# Fitting a helical minibinder to a probable Fe(2+)-trafficking protein

This site posed a problem of mixed chemistry. Its helices placed hydrophobic side chains beside charged and polar ones, and its loops offered both nonpolar surface and exposed backbone. A binder had to cover the greasy parts without leaving polar groups buried and unpaired.

The target was a probable Fe(2+)-trafficking protein from Gammaproteobacteria: MSKIFCKKYQTELDALNIAPVPGEKGQYIKDNYSAKAWSDWLDLQTMLINENQLDLSNKENRKWLNDQMEKYLNNSDYQKPSGYIPQ

The starting design was a three-helix minibinder of 91 residues: SLQMLRDIIRQATIAVKFQKQVIKKLSPELAELARKALAKSRALRAQAERELKQGRVPDPKKMLRSGQEVLQAILHIAEKADEEEARRAAQ

A model of the two together, with the target as the first chain:
């Protein structure tokens, strides 16, 4: 079981086995973030989509969601869904 | 829990709607990936609907994670389609 220094949580955690998103973005995420960080983002993403009823056929909504991902992983100011309790 | 099952159903419904709109625009290679993701989305939705109707609490975290992974594949397909459209418009 491999470990990586996770940029989000600033500690060694289990690494992702494969890039979670295709392309350069996916490789960057795999190289810099733990499996836990990615799992936590997926949970936040689900809440954001459901509470905002995002229509993912809309390109602007997809860009907004990607922006939230980058902010979340970098511990920047992202939109928090109702009832979300960040670590 | 039952809320996690409802989230899975909502997520799968969004994915199915989105995939139907996007598949028509895709290259053959991307269309194959989209068809696999659509089949999985429909299967996950059907299973979640059955479990919810029965009032059972299966392993909803595993089902939710599977749905999230399908959604990521669909978002990737849409991004590639957007990139192809942008390249054509620049020529």
């Amino acid at each position: 079981m491999s470990k990586i220094f996770c940029k989000k949580y600033q500690t060694e955690l289990d690494a992702l086995n494969i890039a979670p998103v295709p392309g350069e973005k996916g490789q960057y995420i795999k190289d810099n973030y733990s499996a836990k960080a990615w799992s936590d983002w997926l949970d936040l993403q689900t809440m954001l989509i459901n509470e905002n009823q995002l229509d993912l056929s809309n390109k602007e909504n997809r860009k907004w969601l990607n922006d939230q991902m980058e902010k979340y992983l970098n511990n920047s100011d992202y939109q928090k869904p109702s009832g979300y309790i960040p670590q | 829990s039952l809320q996690m099952l409802r989230d899975i159903i909502r997520q799968a419904t969004i994915a199915v709607k989105f995939q139907k709109q996007v598949i028509k625009k895709l290259s053959p290679e991307l269309a194959e990936l989209a068809r696999k993701a659509l089949a999985k989305s429909r299967a996950l939705r059907a299973q979640a609907e059955r479990e919810l109707k029965q009032g059972r609490v299966p392993d909803p975290k595993k089902m939710l994670r599977s749905g999230q992974e399908v959604l990521q594949a669909i978002l990737h397909i849409a991004e590639k389609a957007d990139e192809e459209e942008a390249r054509r418009a620049a020529q």

All structures and outcomes here came from computational prediction, and real binding may differ. Target residues are always labelled as such; all others belong to the binder.

Initially, helix 3 supplied most of the interface, from R65 and Q68 near target D43 to a salt bridge between D82 and target R62. Helix 1 reached target N50, L56 and S57. Each variant was built on the running best and compared with it.

## D7→S, L71→V and Q72→E

Together, D7→S, L71→V and Q72→E were predicted to be harmless but no improvement, so the starting design stayed. In a shifted pose, S7 on helix 1 hydrogen-bonded to target N50, and V71 on helix 3 reached target I49 as well as L56. E72 gave up the glutamine's contacts with target W38, L42 and Q45. Gains and losses may have cancelled.

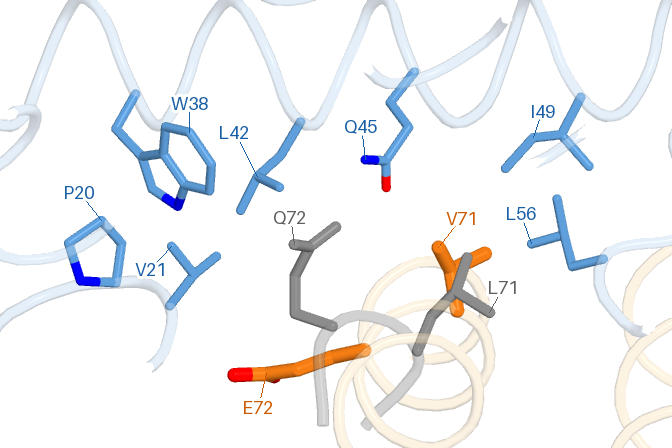
L71→V and Q72→E, with old side chains gray, new ones orange, and target residues including W38, L42, Q45, I49 and L56 blue. In every panel, a dashed line is a polar contact in that particular model; the description keeps to bonds found in a majority of the models.

## L64→H

L64→H, on helix 3, was predicted to be very helpful and became the running best. The leucine had only grazed target T46, whereas histidine rested against it and hydrogen-bonded to target D43. A ring carrying a hydrogen-bond donor probably suited this polar patch. Helix 1 also rearranged its contacts, with I14 meeting target D55.

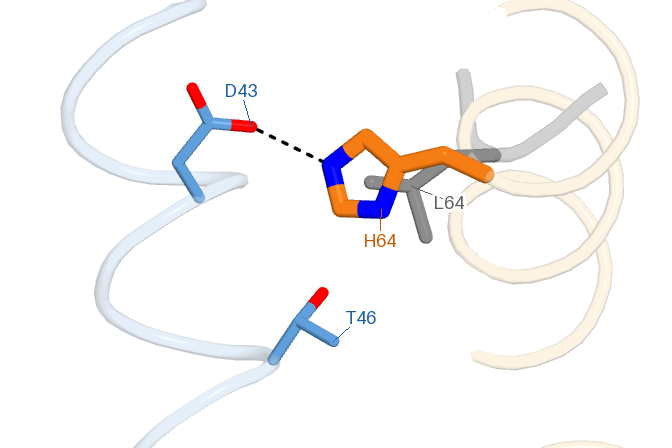
L64→H beside target D43 and T46.

## K17→E and H76→F

The pair K17→E and H76→F was predicted to be very harmful and was dropped. Position 17 on helix 1 had no stable target contact before or after, and F76 on helix 3 lay against target P22 as histidine had. I14 lost target D55, but the contacts hardly explained so large a decline.

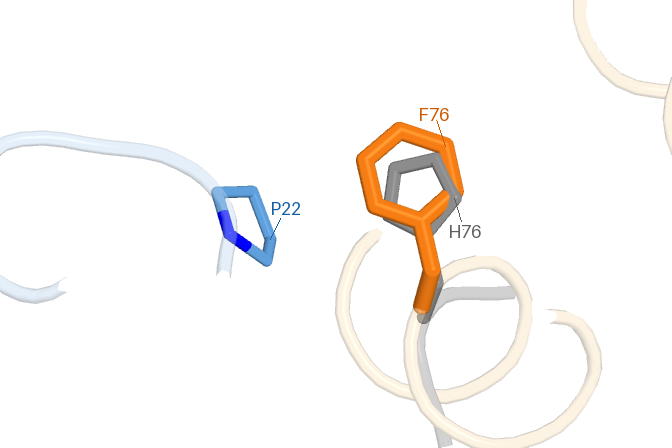
H76→F beside target P22.

## I74→M, H76→F and K80→M

Combining I74→M, H76→F and K80→M on helix 3 was predicted to be helpful, and all three were kept. M74 extended the isoleucine's contact from target L56 to S57. F76 covered target V21 as well as P22, and M80 reached that proline where lysine had not. Nonpolar side chains plausibly suited this loop, though no mutation could be credited alone. The earlier setback with F76 therefore seemed due to K17→E or to context.

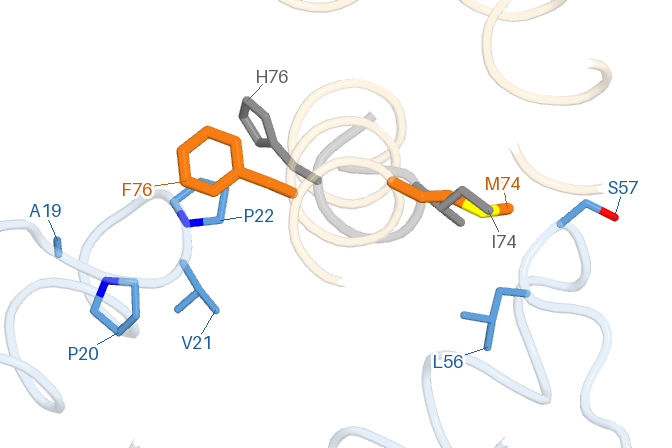
H76→F and I74→M with target A19 through P22, L56 and S57.

## K62→E

The charge reversal K62→E was predicted to be harmless and was not adopted. Neither side chain engaged the target steadily from this part of helix 3, although Q72 regained a hydrogen bond to target Q45.

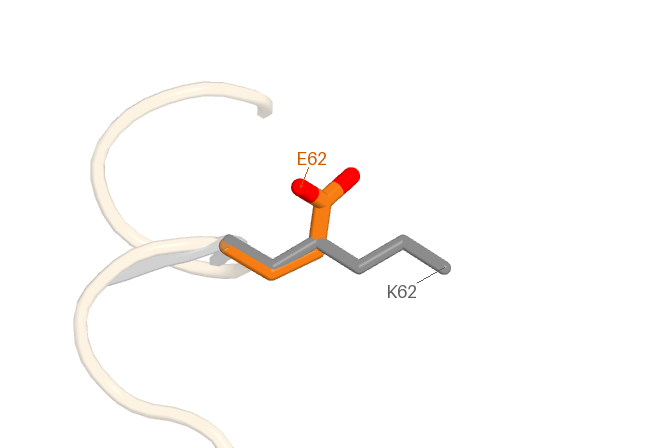
K62→E, with no target residue near enough to draw.

## S41→I and L71→E

S41→I with L71→E was predicted to be harmful, leaving the running best unchanged. Position 41 on helix 2 stayed outside the interface. E71 kept the leucine's contact with target I49 and added a hydrogen bond to target T46, but that may not have repaid the cost of placing a charge beside a hydrophobic residue.

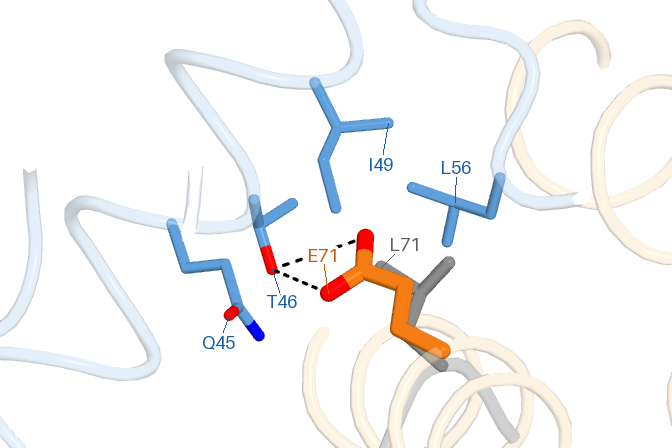
L71→E among target Q45, T46, I49 and L56.

## A39→P and E83→R

A39→P and E83→R were predicted to be helpful together and were carried forward. Unlike the glutamate, R83 on helix 3 reached target P22, lying against it and hydrogen-bonding to its backbone. Q11 switched its hydrogen bond from the backbone of target L54 to target N50. Position 39 made no steady contact, but proline could have altered helix 2, so the credit remained unassigned.

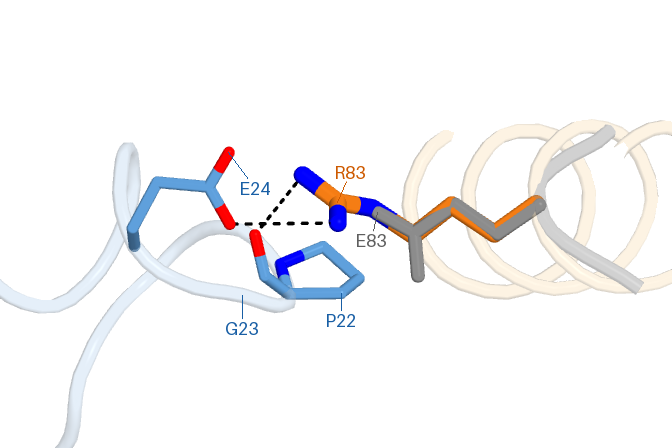
E83→R near target P22, G23 and E24.

## D82→W

On its own, D82→W was predicted to be harmful and was discarded. Tryptophan preserved the contact with target K59 but lost the salt bridge to target R62. Between two basic residues, a negative charge was apparently worth more than a large ring.

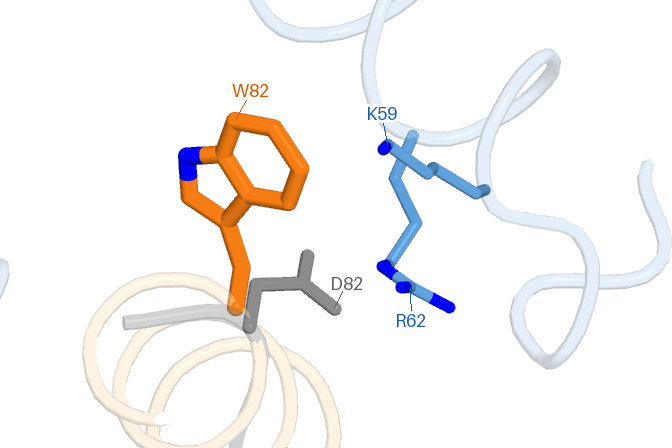
D82→W with target K59 and R62.

## L75→V and R83→M

The variant carrying L75→V and R83→M was predicted to be harmful and was set aside. In mid-helix 3, leucine had nestled against target L56 and R62, while the shorter valine merely brushed the former. M83 touched target P22 and G23 without the arginine's hydrogen bond. Either loss could have mattered.

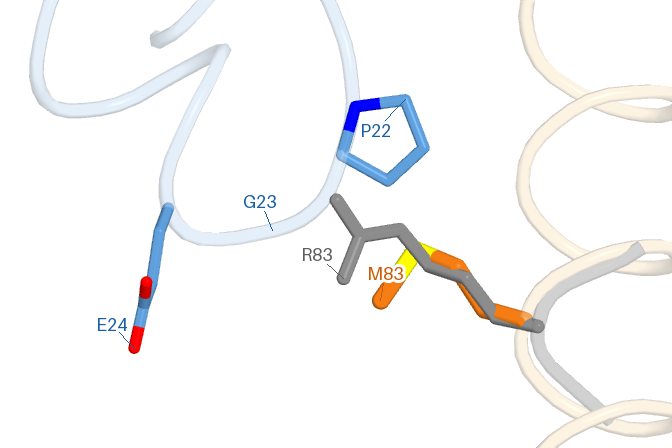
R83→M near target P22, G23 and E24.

## F76→Y

F76→Y was predicted to be harmless, and phenylalanine stayed. Both rings lay across target P20, V21 and P22, suggesting that the added hydroxyl mattered little.

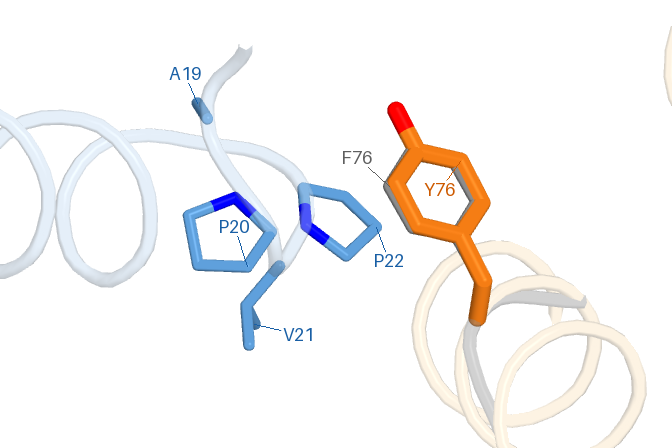
F76→Y alongside target A19, P20, V21 and P22.

## M74→P

The prediction for M74→P was very harmful, so methionine remained. Proline scarcely reached target L56 and lost target S57, while R10, I14 and H64 also lost contacts. Lacking a backbone amide hydrogen, it probably distorted helix 3 besides removing side-chain surface.

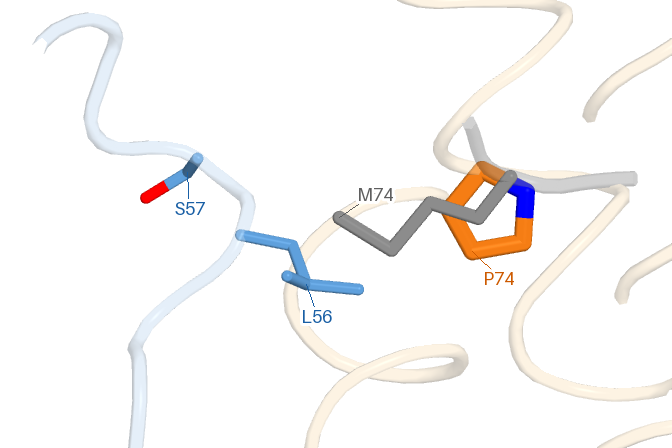
M74→P beside target L56 and S57.

## M63→I, L71→H and F76→H

Taken together, M63→I, L71→H and F76→H were predicted to be harmful and were not kept. The binder adopted another pose, in which position 71 left target I49 for target V21 and P22, and position 76 lost that loop. Position 63 remained uninvolved. Making two hydrophobic contact residues more polar may have undermined the original placement.

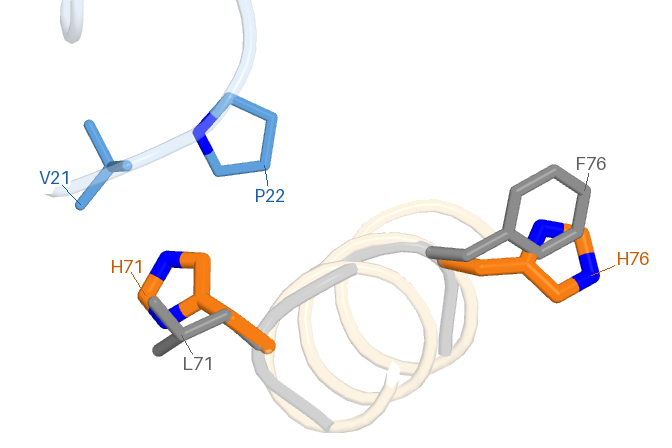
L71→H and F76→H near target V21 and P22, with the old binder superposed on the new pose.

## M80→L

M80→L was predicted to be harmless, without displacing the running best. Leucine met target P22 as methionine had, so either nonpolar side chain seemed adequate.

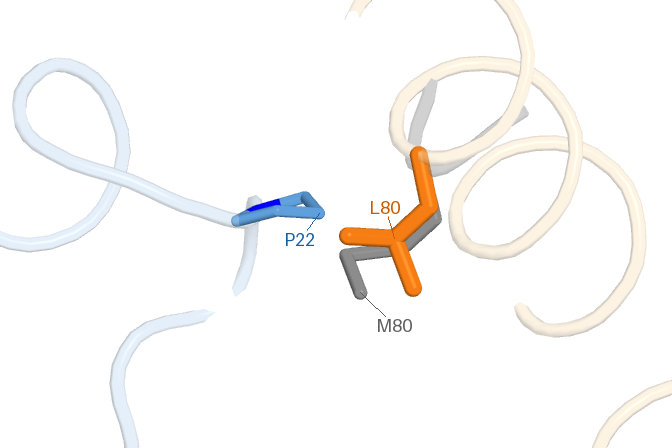
M80→L beside target P22.

## H64→Y and F76→Y

Introducing H64→Y and F76→Y was predicted to be neutral, and neither was retained. Y64 reproduced the histidine's hydrogen bond to target D43 and contact with target T46, consistent with a preference for a ring bearing a donor. Y76 again covered target P20 through P22.

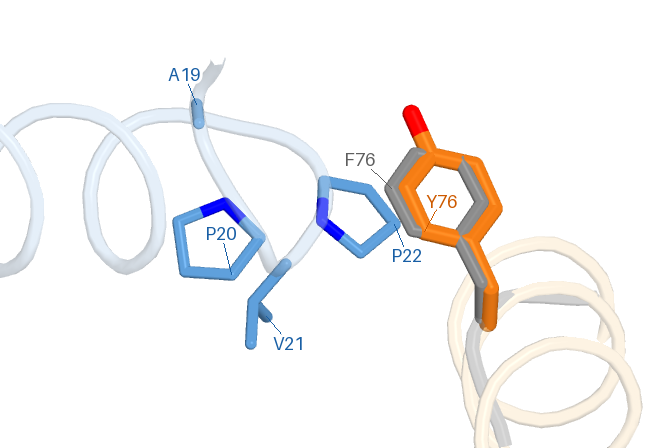
F76→Y with target A19 through P22.

## L75→V

Alone, L75→V was predicted to be harmful, and leucine stayed. Its contacts with target L56 and R62 gave way to glancing ones with target Q45 and L56, and R83 lost its hydrogen bond to the target backbone. Valine was probably too short, which could also account for the earlier result with R83→M.

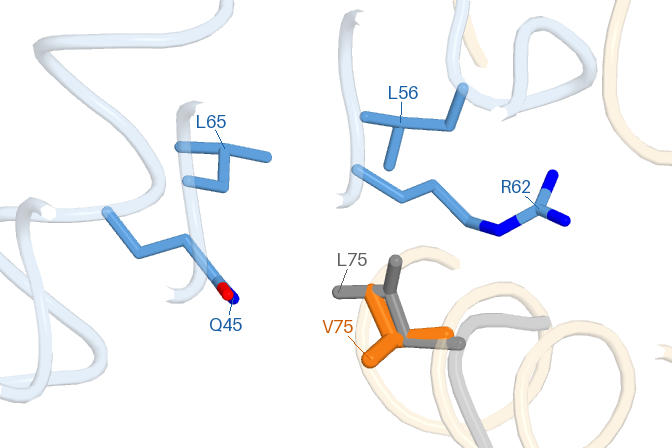
L75→V among target Q45, L56, R62 and L65.

## Q21→E and R83→E

Q21→E plus the reversion R83→E was predicted to be harmless but was not taken up. Position 21 on helix 1 had no steady partner either way. E83 lost the hydrogen bond and most of the contact with target P22, while E79 gained a salt bridge to target K25. That may have compensated, or the arginine may never have been essential.

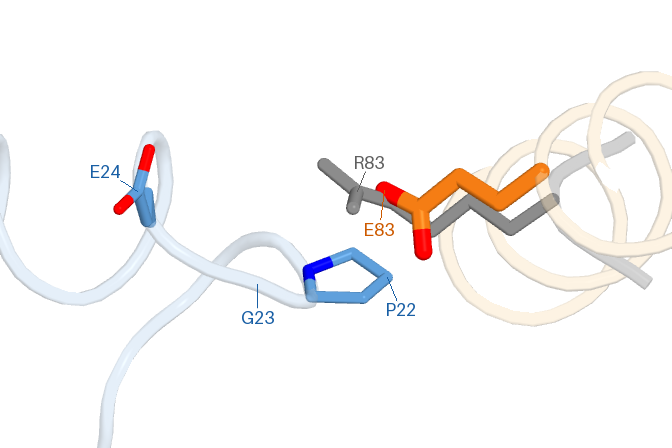
R83→E near target P22, G23 and E24.

## A78→L and R83→K

Pairing A78→L with R83→K was predicted to be very harmful, and both were dropped. L78 on helix 3 still met target R62, and K83 touched target P22 without the hydrogen bond. Farther off, I14, F18 and H64 lost contacts. Since arginine had just appeared replaceable, the likelier cause was extra bulk at position 78 disturbing the fit.

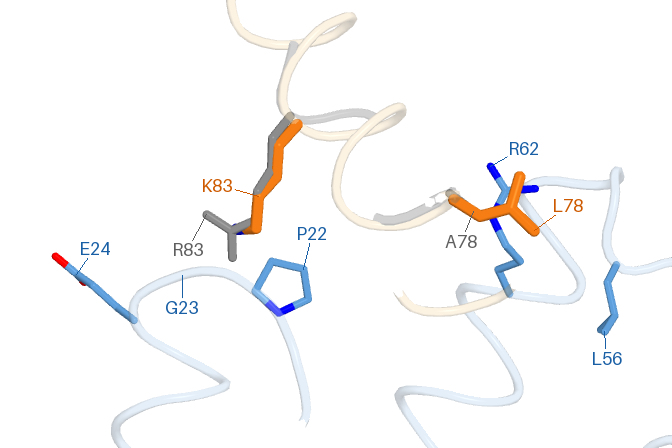
R83→K and A78→L with target P22, G23, E24, L56 and R62.

## F76→K and A78→Y

F76→K and A78→Y were jointly predicted to be very harmful and were discarded. The binder took a different pose, with Y78 against target R62 and K76 detached from target P20 through P22. Charge facing a nonpolar loop and crowding at position 78 were both plausible causes.

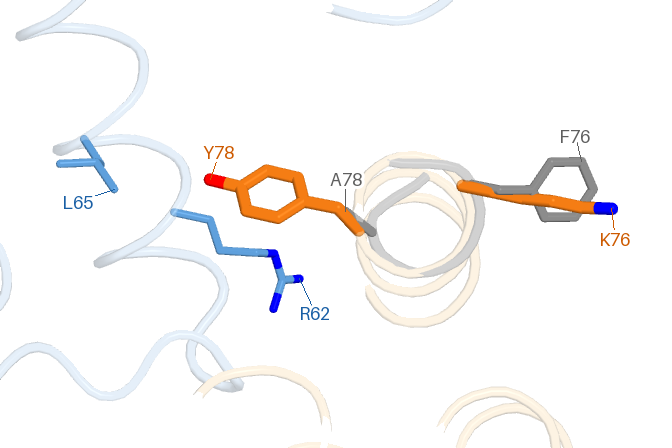
F76→K and A78→Y with target R62 and L65, the old binder overlaid on the new pose.

## E85→F

E85→F was predicted to be harmless, and the running best stood. Near the end of helix 3, phenylalanine gave up a salt bridge to target K59 and found no replacement, suggesting that this peripheral pairing contributed little.

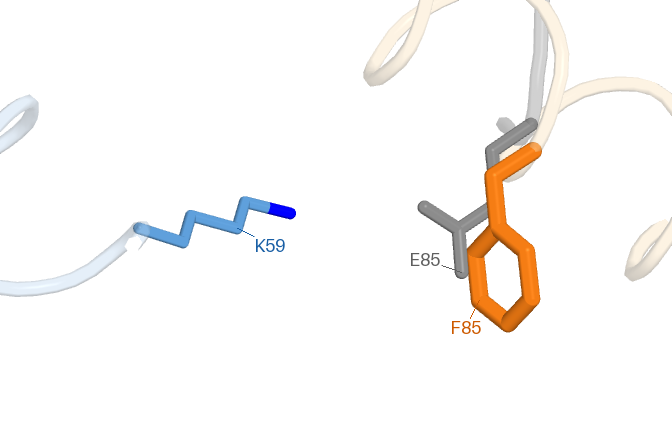
E85→F near target K59.

## L64→H, I74→M, H76→F, K80→M, A39→P and E83→R combined

The overall best design carried these six mutations. It was predicted to be far better than the start, with a confidently modelled interface.

Its sequence was: SLQMLRDIIRQATIAVKFQKQVIKKLSPELAELARKALPKSRALRAQAERELKQGRVPDPKKMHRSGQEVLQAMLFIAEMADREEARRAAQ

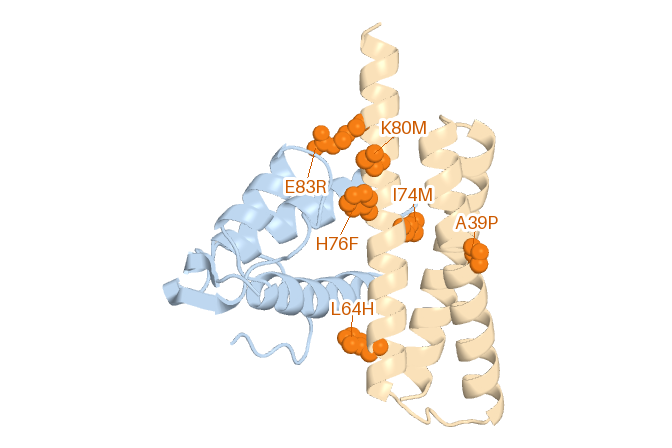
The whole complex, with the target pale blue, the binder pale orange, and side chains that differ from the start as orange spheres.

The predictions favored an interface carried by helix 3, supported by helix 1 along target N50 through S57. The clearest gain came from a hydrogen-bonding ring at position 64, facing target D43 and T46, where tyrosine served about as well as histidine. Nonpolar L71, M74 and L75 suited the surface around target I49 and L56. The loop around target P22 was best matched by phenylalanine or tyrosine at 76 and methionine or leucine at 80. Beside target R62, the favored arrangement was a small A78 and an acidic D82, whereas R83 and E85 appeared replaceable.

Single mutations argued against proline at 74, a shorter side chain at 75 and trading the acid at 82 for a bulky ring. Combined mutations argued, less certainly, against polar or charged residues at 71 and 76, bulk at 78 and glutamate at 17.